Substitutions in a nanobody modelled against an acyl carrier protein

The target is an acyl carrier protein from Bacillaceae: MDKVFIKIINTYLQEELCFDTKDTDLKELGLDSLASIELLLELEEMYDITFPDELLTEDTFSSGSNLWGVLNNLKENSEAS

The starting binder is a nanobody, numbered sequentially along its chain: QVQLQESGGGSVQAGGSLTLSCAASGYVPSLRAFGWFRQAPGKENEGVAAISTRGGLTTYADSVKGRFTISRDNAKDTVYLRMNSLKPEDTAIYYCASRRYNKGYRYSPYYWGQGTQVTVSS

The two are predicted to dock like this:
């Protein structure tokens, strides 16, 4: 999980995402519906990616690790050439 | 300054439907997303649904998923919340909210509408 990702996501949470909480549900860390949309938009800009609608599931937001995994797969696919 | 105005609230019987509207004015291009929140008497404010201003990304609270649909009219700077299969537990004041994208800041205050009452009778 990269440092930039951790810095960004923590601006949208009430409790800190860290190694100990990387698998805690993001809603339990304070991510509400509006904040989750804003988070996705900021990640799309920072990593130059687009989240497809089919990946915007409860499972994707069930932890920081899951969200990072989805993001990293999108980032690696867009950089493949 | 951003202003948000809700409309469409009212009273319905359980199982009924309502559609809420949120009209935005002011510095609308700086807004990246809109959210609907609700507050029932004696309860905490709860996020209900949200939509991005670009791309149409949506999220919903588990309690309303499958019953509520958020949508946006790009031409009118208006966001809608279609509420179907309403339950008495959905009774609350519903608020539209947004905030400016504020790069480099950890947190920006939300802009809030005045609220619209939704009452669902059994």
């Amino acid at each position: 999980m990269d440092k930039v990702f951790i810095k960004i996501i923590n601006t949208y949470l009430q409790e800190e995402l860290c190694f100990d909480t990387k698998d805690t549900d993001l809603k339990e860390l304070g991510l509400d519906s509006l904040a989750s949309i804003e988070l996705l938009l900021e990640l799309e800009e920072m990593y130059d990616i687009t989240f497809p609608d089919e990946l915007l599931t409860e499972d994707t937001f069930s932890s920081g690790s899951n969200l990072w995994g989805v993001l990293n797969n999108l980032k690696e696919n867009s950089e493949a050439s | 300054q951003v202003q948000l105005q809700e409309s469409g609230g009212g009273s319905v019987q359980a199982g009924g439907s309502l559609t809420l509207s949120c009209a935005a004015s002011g510095y609308v291009p700086s807004l990246r997303a809109f959210g609907w929140f609700r507050q029932a008497p004696g309860k905490e404010n709860e996020g209900v649904a949200a939509i991005s201003t670009r791309g149409g990304l949506t999220t919903y609270a588990d309690s309303v998923k499958g019953r509520f649909t958020i949508s946006r009219d790009n031409a009118k700077d208006t966001v809608y919340l279609r509420m179907n299969s309403l339950k008495p537990e959905d009774t609350a004041i519903y608020y539209c909210a947004s905030r400016r994208y504020n790069k480099g800041y950890r947190y920006s205050p939300y802009y809030w509408g005045q609220g619209t009452q939704v009452t669902v009778s059994s």

All structures and binding effects described here are predicted by computation, and none has been measured.

With T58R in place in CDR2, the binder is predicted to outperform the starting design. The threonine only grazes target I37, and the arginine grazes both I37 and L56, while the neighbouring binder L57 gains contact with target L41. The benefit may come from this closer packing, or from adding positive charge near an acidic protein. T58R is carried forward.

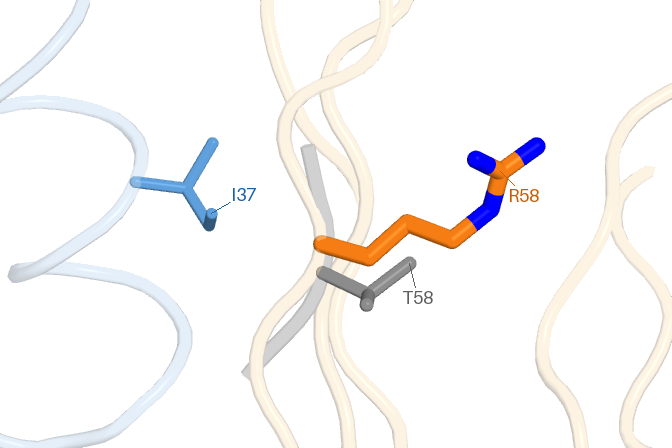
T58R beside target I37, with the old side chain in gray, the new one in orange and the target in blue. Throughout, dashed lines are the polar contacts of just the one model drawn; the discussion ignores those that don't recur across predictions.

The next substitution, L57M, is predicted to weaken the interaction greatly. The CDR2 leucine rests on a hydrophobic patch formed by target I37, L40, L41 and L56. Methionine keeps most of this but loses L41, and binder A50 loses I37. A branched leucine probably fits the patch better than a flexible, unbranched chain, although the penalty is large for so modest a change in contacts.

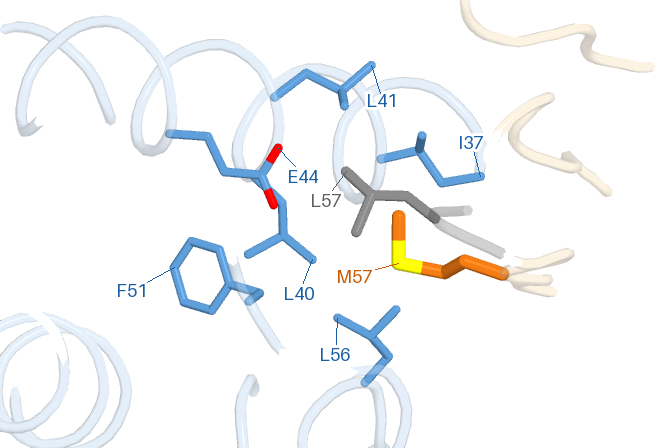
L57M with target I37, L40, L41, E44, F51 and L56.

The modelled interface for A50P is far worse than that of the best design so far. This CDR2 alanine lies against target S33, L34 and I37, whereas the proline variant has no reliable placement on the target. Proline restricts the backbone and lacks an amide hydrogen, so it may distort the strand supporting these contacts.

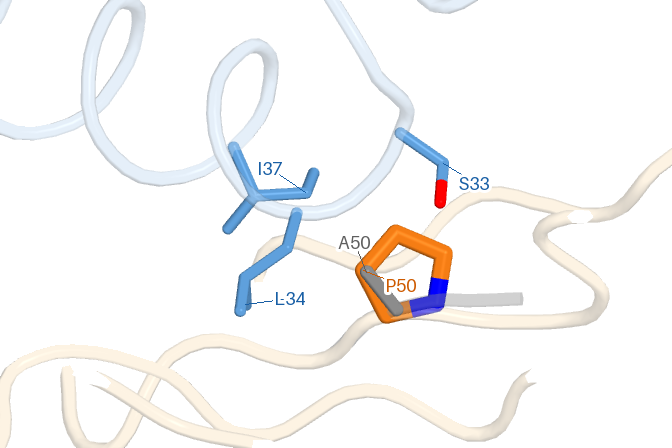
A50P with target S33, L34 and I37.

Against the target, the variant combining I51L and Y101G is predicted to perform far worse than the best design so far. I51 in CDR2 only brushes target I37, and Y101 in CDR3 only brushes E45, yet the altered binder cannot be placed with confidence. Such faint contacts do not explain the loss, and either substitution might disturb the binder's own shape.

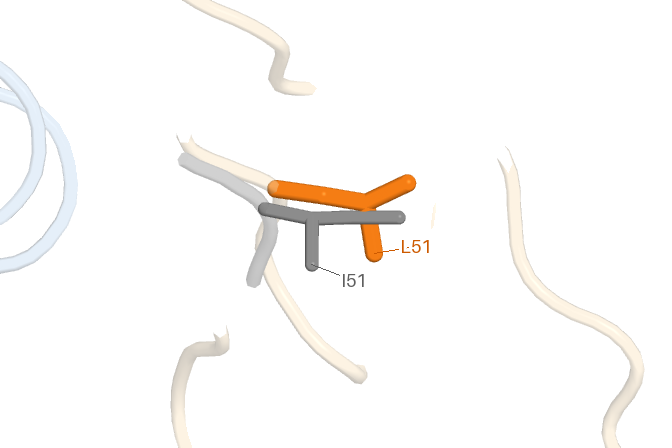
I51L, with no target residue close enough to be drawn.

With T59E in CDR2, the binder is predicted to underperform the best design so far. The threonine hydrogen-bonds to the backbone of target S33 and packs against I37. Glutamate gives up that bond and lies against S33, I37 and F61. Its negative charge is probably poorly accommodated beside the hydrophobic side chains of an already acidic target.

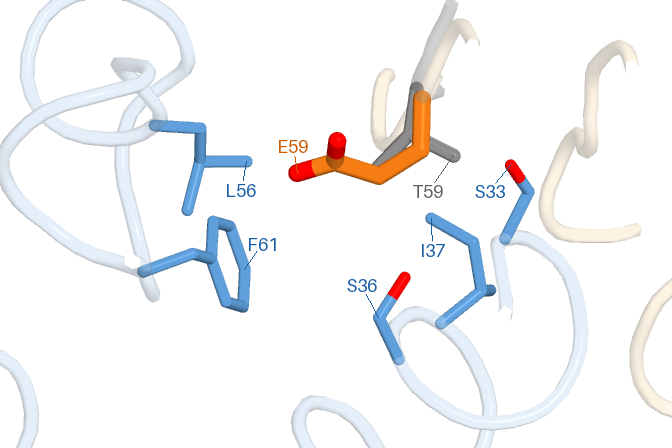
T59E with target S33, S36, I37, L56 and F61.

Together, R58L and R106K leave the predicted interaction about the same. Leucine at 58 grazes target I37 and L56 as arginine does. In CDR3, R106 packs against target T11, whereas lysine hydrogen-bonds to the backbone of L13, and binder A50 loses contact with I37. Both substitutions may be tolerated, or their effects may cancel. Neither is retained.

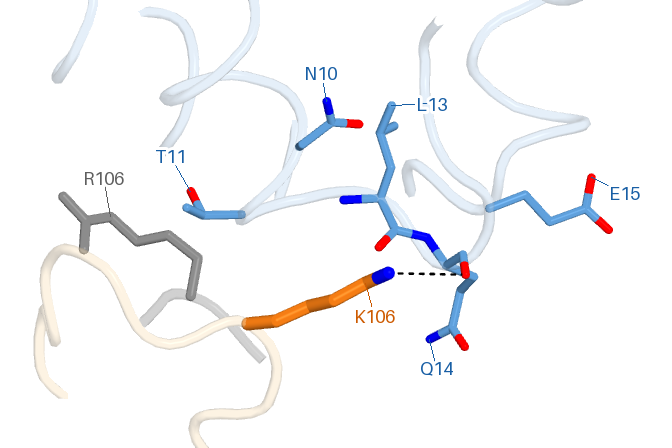
R106K, with the old binder laid onto the new pose, near target N10, T11, L13, Q14 and E15.

The predicted interface for L57Y with R58T is far worse than that of the best design so far. Tyrosine at 57 keeps target L40 and L56 and hydrogen-bonds to the backbone of F51, but loses I37 and L41. The restored threonine at 58 no longer reaches L56, while binder Y101 gains contact with target E42. The ring may suit the patch less well than leucine, but this variant also undoes the earlier gain at 58, so the loss cannot be assigned to tyrosine alone.

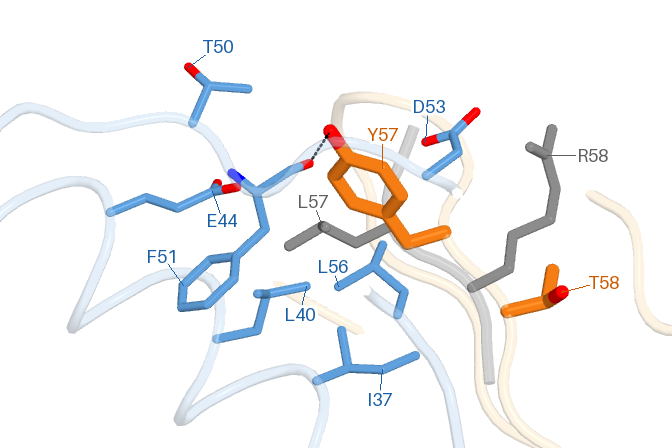
L57Y and R58T with target I37, L40, E44, T50, F51, D53 and L56.

The variant carrying R32S and F34L, both in CDR1, is expected to bind less well than the best design so far. R32 packs against target L41 and forms a salt bridge with E45, and serine replaces these with a hydrogen bond to E38. Binder position 34 hardly meets target L34 with either side chain, and binder L57 loses target L56. The missing charge pair is a plausible cause, although F34L may also alter the binder's internal packing.

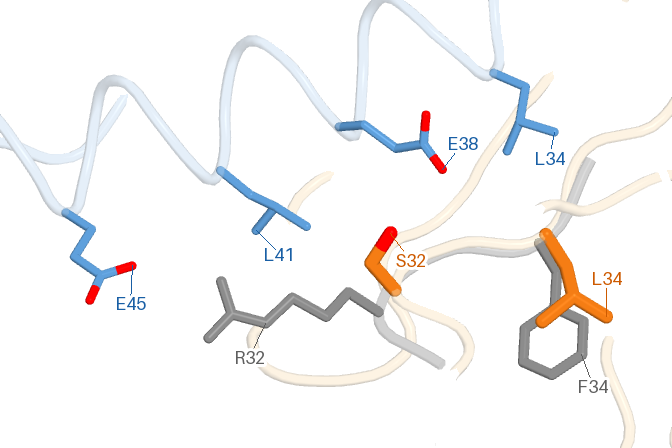
R32S and F34L with target L34, E38, L41 and E45.

With G35W and T59N in place, the binder is predicted to fall far behind the best design so far. G35 in CDR1 makes only marginal contact with target L34, and T59 supplies the hydrogen bond to S33 and packing against I37. No dependable complex emerges for the variant. There may be no room for tryptophan where glycine sat, but its effect is not separated from that of the asparagine.

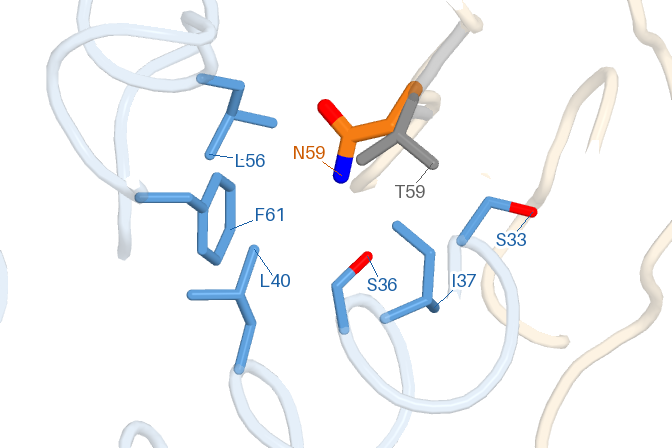
T59N, with the variant laid onto the earlier design's pose, near target S33, S36, I37, L40, L56 and F61.

The combination of L57S and Y101A greatly weakens the predicted interaction. The leucine covers target I37, L40, L41 and L56, the tyrosine only skims E45, and the variant's position on the target is uncertain. A small, polar serine would be expected to leave the hydrophobic patch uncovered, though the loss of the tyrosine may contribute.

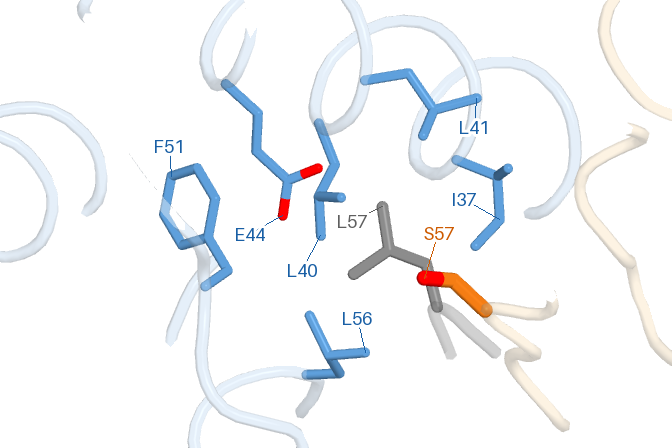
L57S with target I37, L40, L41, E44, F51 and L56.

The modelled interface for T59L with G104E is better than that of the best design so far. Leucine gives up the threonine's hydrogen bond to target S33 but packs against S36, I37, L56 and F61, and binder L57 gains contact with target E44. Position 104 in CDR3 has no persistent target contact before or after. Fuller hydrophobic packing at 59 is a likely explanation, and suggests that the hydrogen bond is dispensable, although an indirect effect of G104E cannot be excluded. Both substitutions are carried forward.

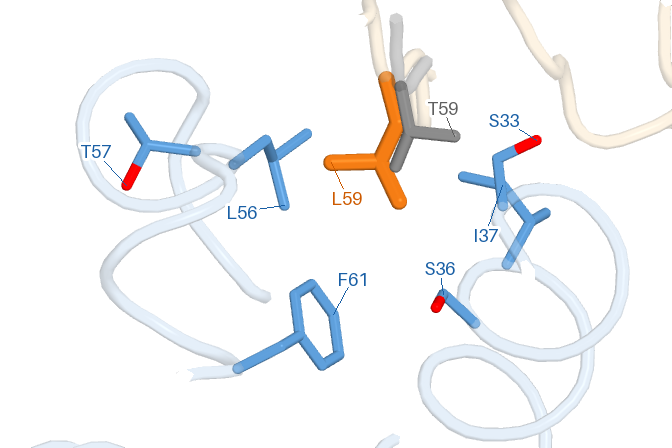
T59L with target S33, S36, I37, L56, T57 and F61.

Against the target, the variant with Y105N and Y110N in CDR3 is predicted to perform worse than the best design so far. Position 105 makes no lasting contact in either form. Y110 hydrogen-bonds to target D32 and packs against D32 and L34, whereas asparagine keeps only L34. Binder R32, F37 and L57 also lose target L41, D32 and I37, respectively. Removing two aromatic rings may cost both interface packing and support for the loop.

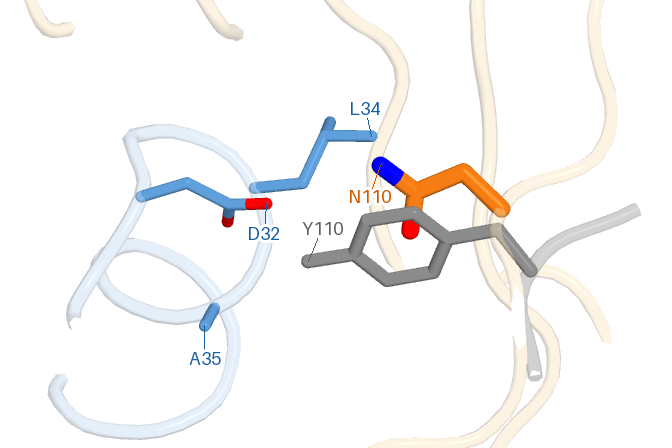
Y110N with target D32, L34 and A35.

With K103R in CDR3, the binder is predicted to roughly match the best design so far. Lysine lightly touches target T11, and arginine adds an equally faint contact with E42. Exchanging one positive side chain for another at the rim of the interface seems to matter little, and the lysine stays.

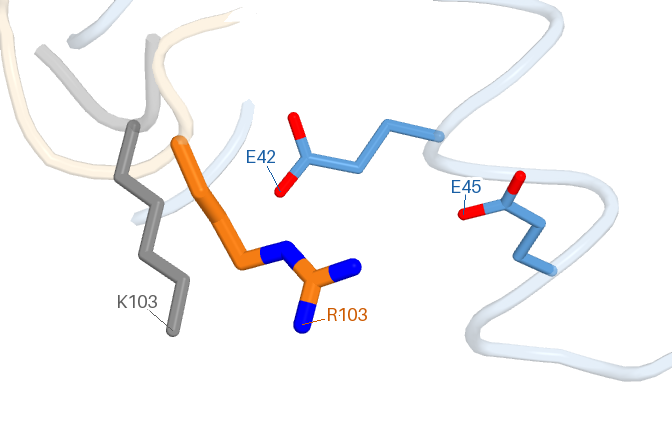
K103R with target E42 and E45.

The pairing of S52A and Y110F is predicted to strengthen the interaction. Alanine at 52 in CDR2 packs against target L41 as serine does, and phenylalanine keeps the tyrosine's packing against D32 and L34 without its hydrogen bond. Elsewhere, binder R32 and R58 gain salt bridges with target E38 and D53, and binder D62 gains a backbone hydrogen bond with E58. The same contacts of R32, F37 and L57 are lost as in the double-asparagine variant, so those losses alone seem not to decide the outcome. Removing two hydroxyls beside target leucines may let the binder settle more favourably, though neither substitution is tested alone. Both are carried forward.

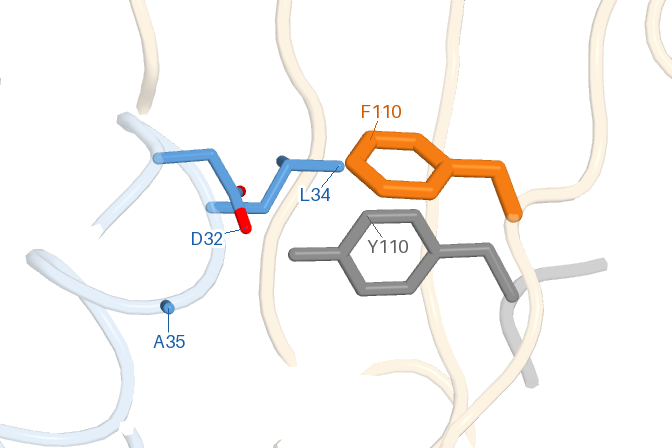
Y110F with target D32, L34 and A35.

The predicted interface for L57M with R106P is far worse than that of the best design so far. Methionine trades the leucine's contact with target E44 for I37 and L56, keeping L40 and L41. R106 by now runs along target T11, Y12 and L13 and makes backbone hydrogen bonds with N10, T11 and Q14, while proline retains only packing against T11. Binder R99 gains a salt bridge with target E38 and binder F37 regains D32, but the salt bridges of R32 and R58 are lost, as is the contact of A52 with L41. Either substitution could be responsible, and the wider reach of methionine does not rescue the variant.

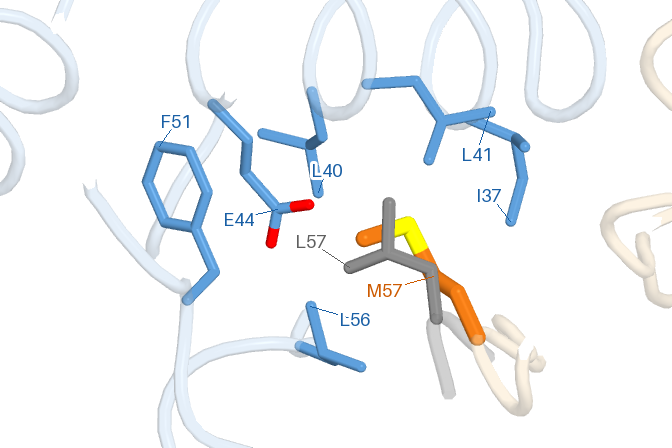
L57M with target I37, L40, L41, E44, F51 and L56.

The variant with R106P alone is also predicted to perform far worse than the best design so far. Proline again keeps only target T11. Binder R99 takes over the salt bridge with target E38 from R32 and leaves L34, and binder D62 loses its hydrogen bond with E58. This substitution therefore suffices for a large loss, probably because proline cannot donate hydrogen bonds and constrains CDR3. The lysine tried earlier retains the ability to bond to the target's backbone.

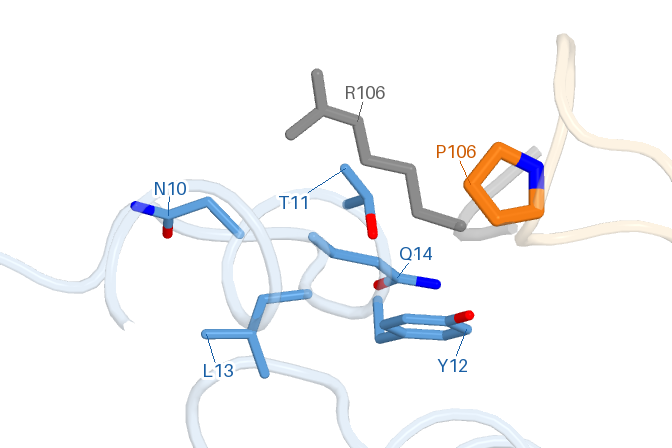
R106P with target N10, T11, Y12, L13 and Q14.

The best design overall carries S52A, T58R, T59L, G104E and Y110F, and has a confidently modelled interface that is predicted to be far better than the starting one: QVQLQESGGGSVQAGGSLTLSCAASGYVPSLRAFGWFRQAPGKENEGVAAIATRGGLRLYADSVKGRFTISRDNAKDTVYLRMNSLKPEDTAIYYCASRRYNKEYRYSPFYWGQGTQVTVSS

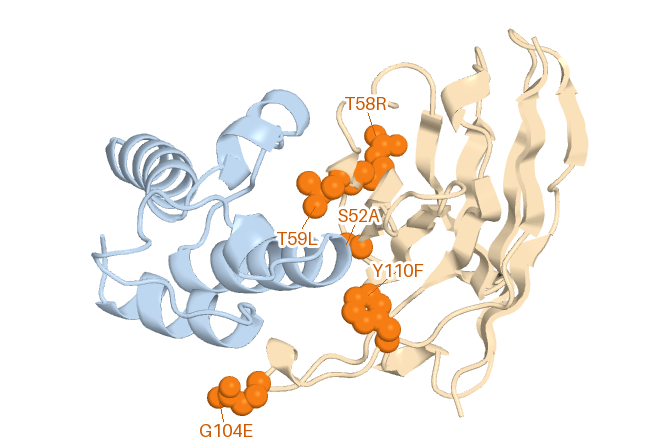
The final complex, with the target in pale blue, the binder in pale orange and the side chains that differ from the start as orange spheres.

For this target, the predictions favour hydrophobic coverage of the surface formed by I37, L40, L41, L56 and F61. Leucines at binder positions 57 and 59 provide most of it, supported by small alanines at 33, 50 and 52, while aromatic residues at 37 and 110 cover target L34. Around this centre, they favour arginines at binder 32, 58 and 99, which in the final model pair with target E38, D53 and D32. CDR3 also lies along target N10 to Q14 through Y105 and R106, and position 106 appears to need a residue that can donate hydrogen bonds.

The predictions disfavour proline at binder 50 or 106, glutamate at 59 and methionine at 57. Tyrosine or serine at 57, serine at 32, tryptophan at 35, asparagine at 59, 105 or 110, and very small residues at 101 also warrant caution, although each appears only alongside another substitution.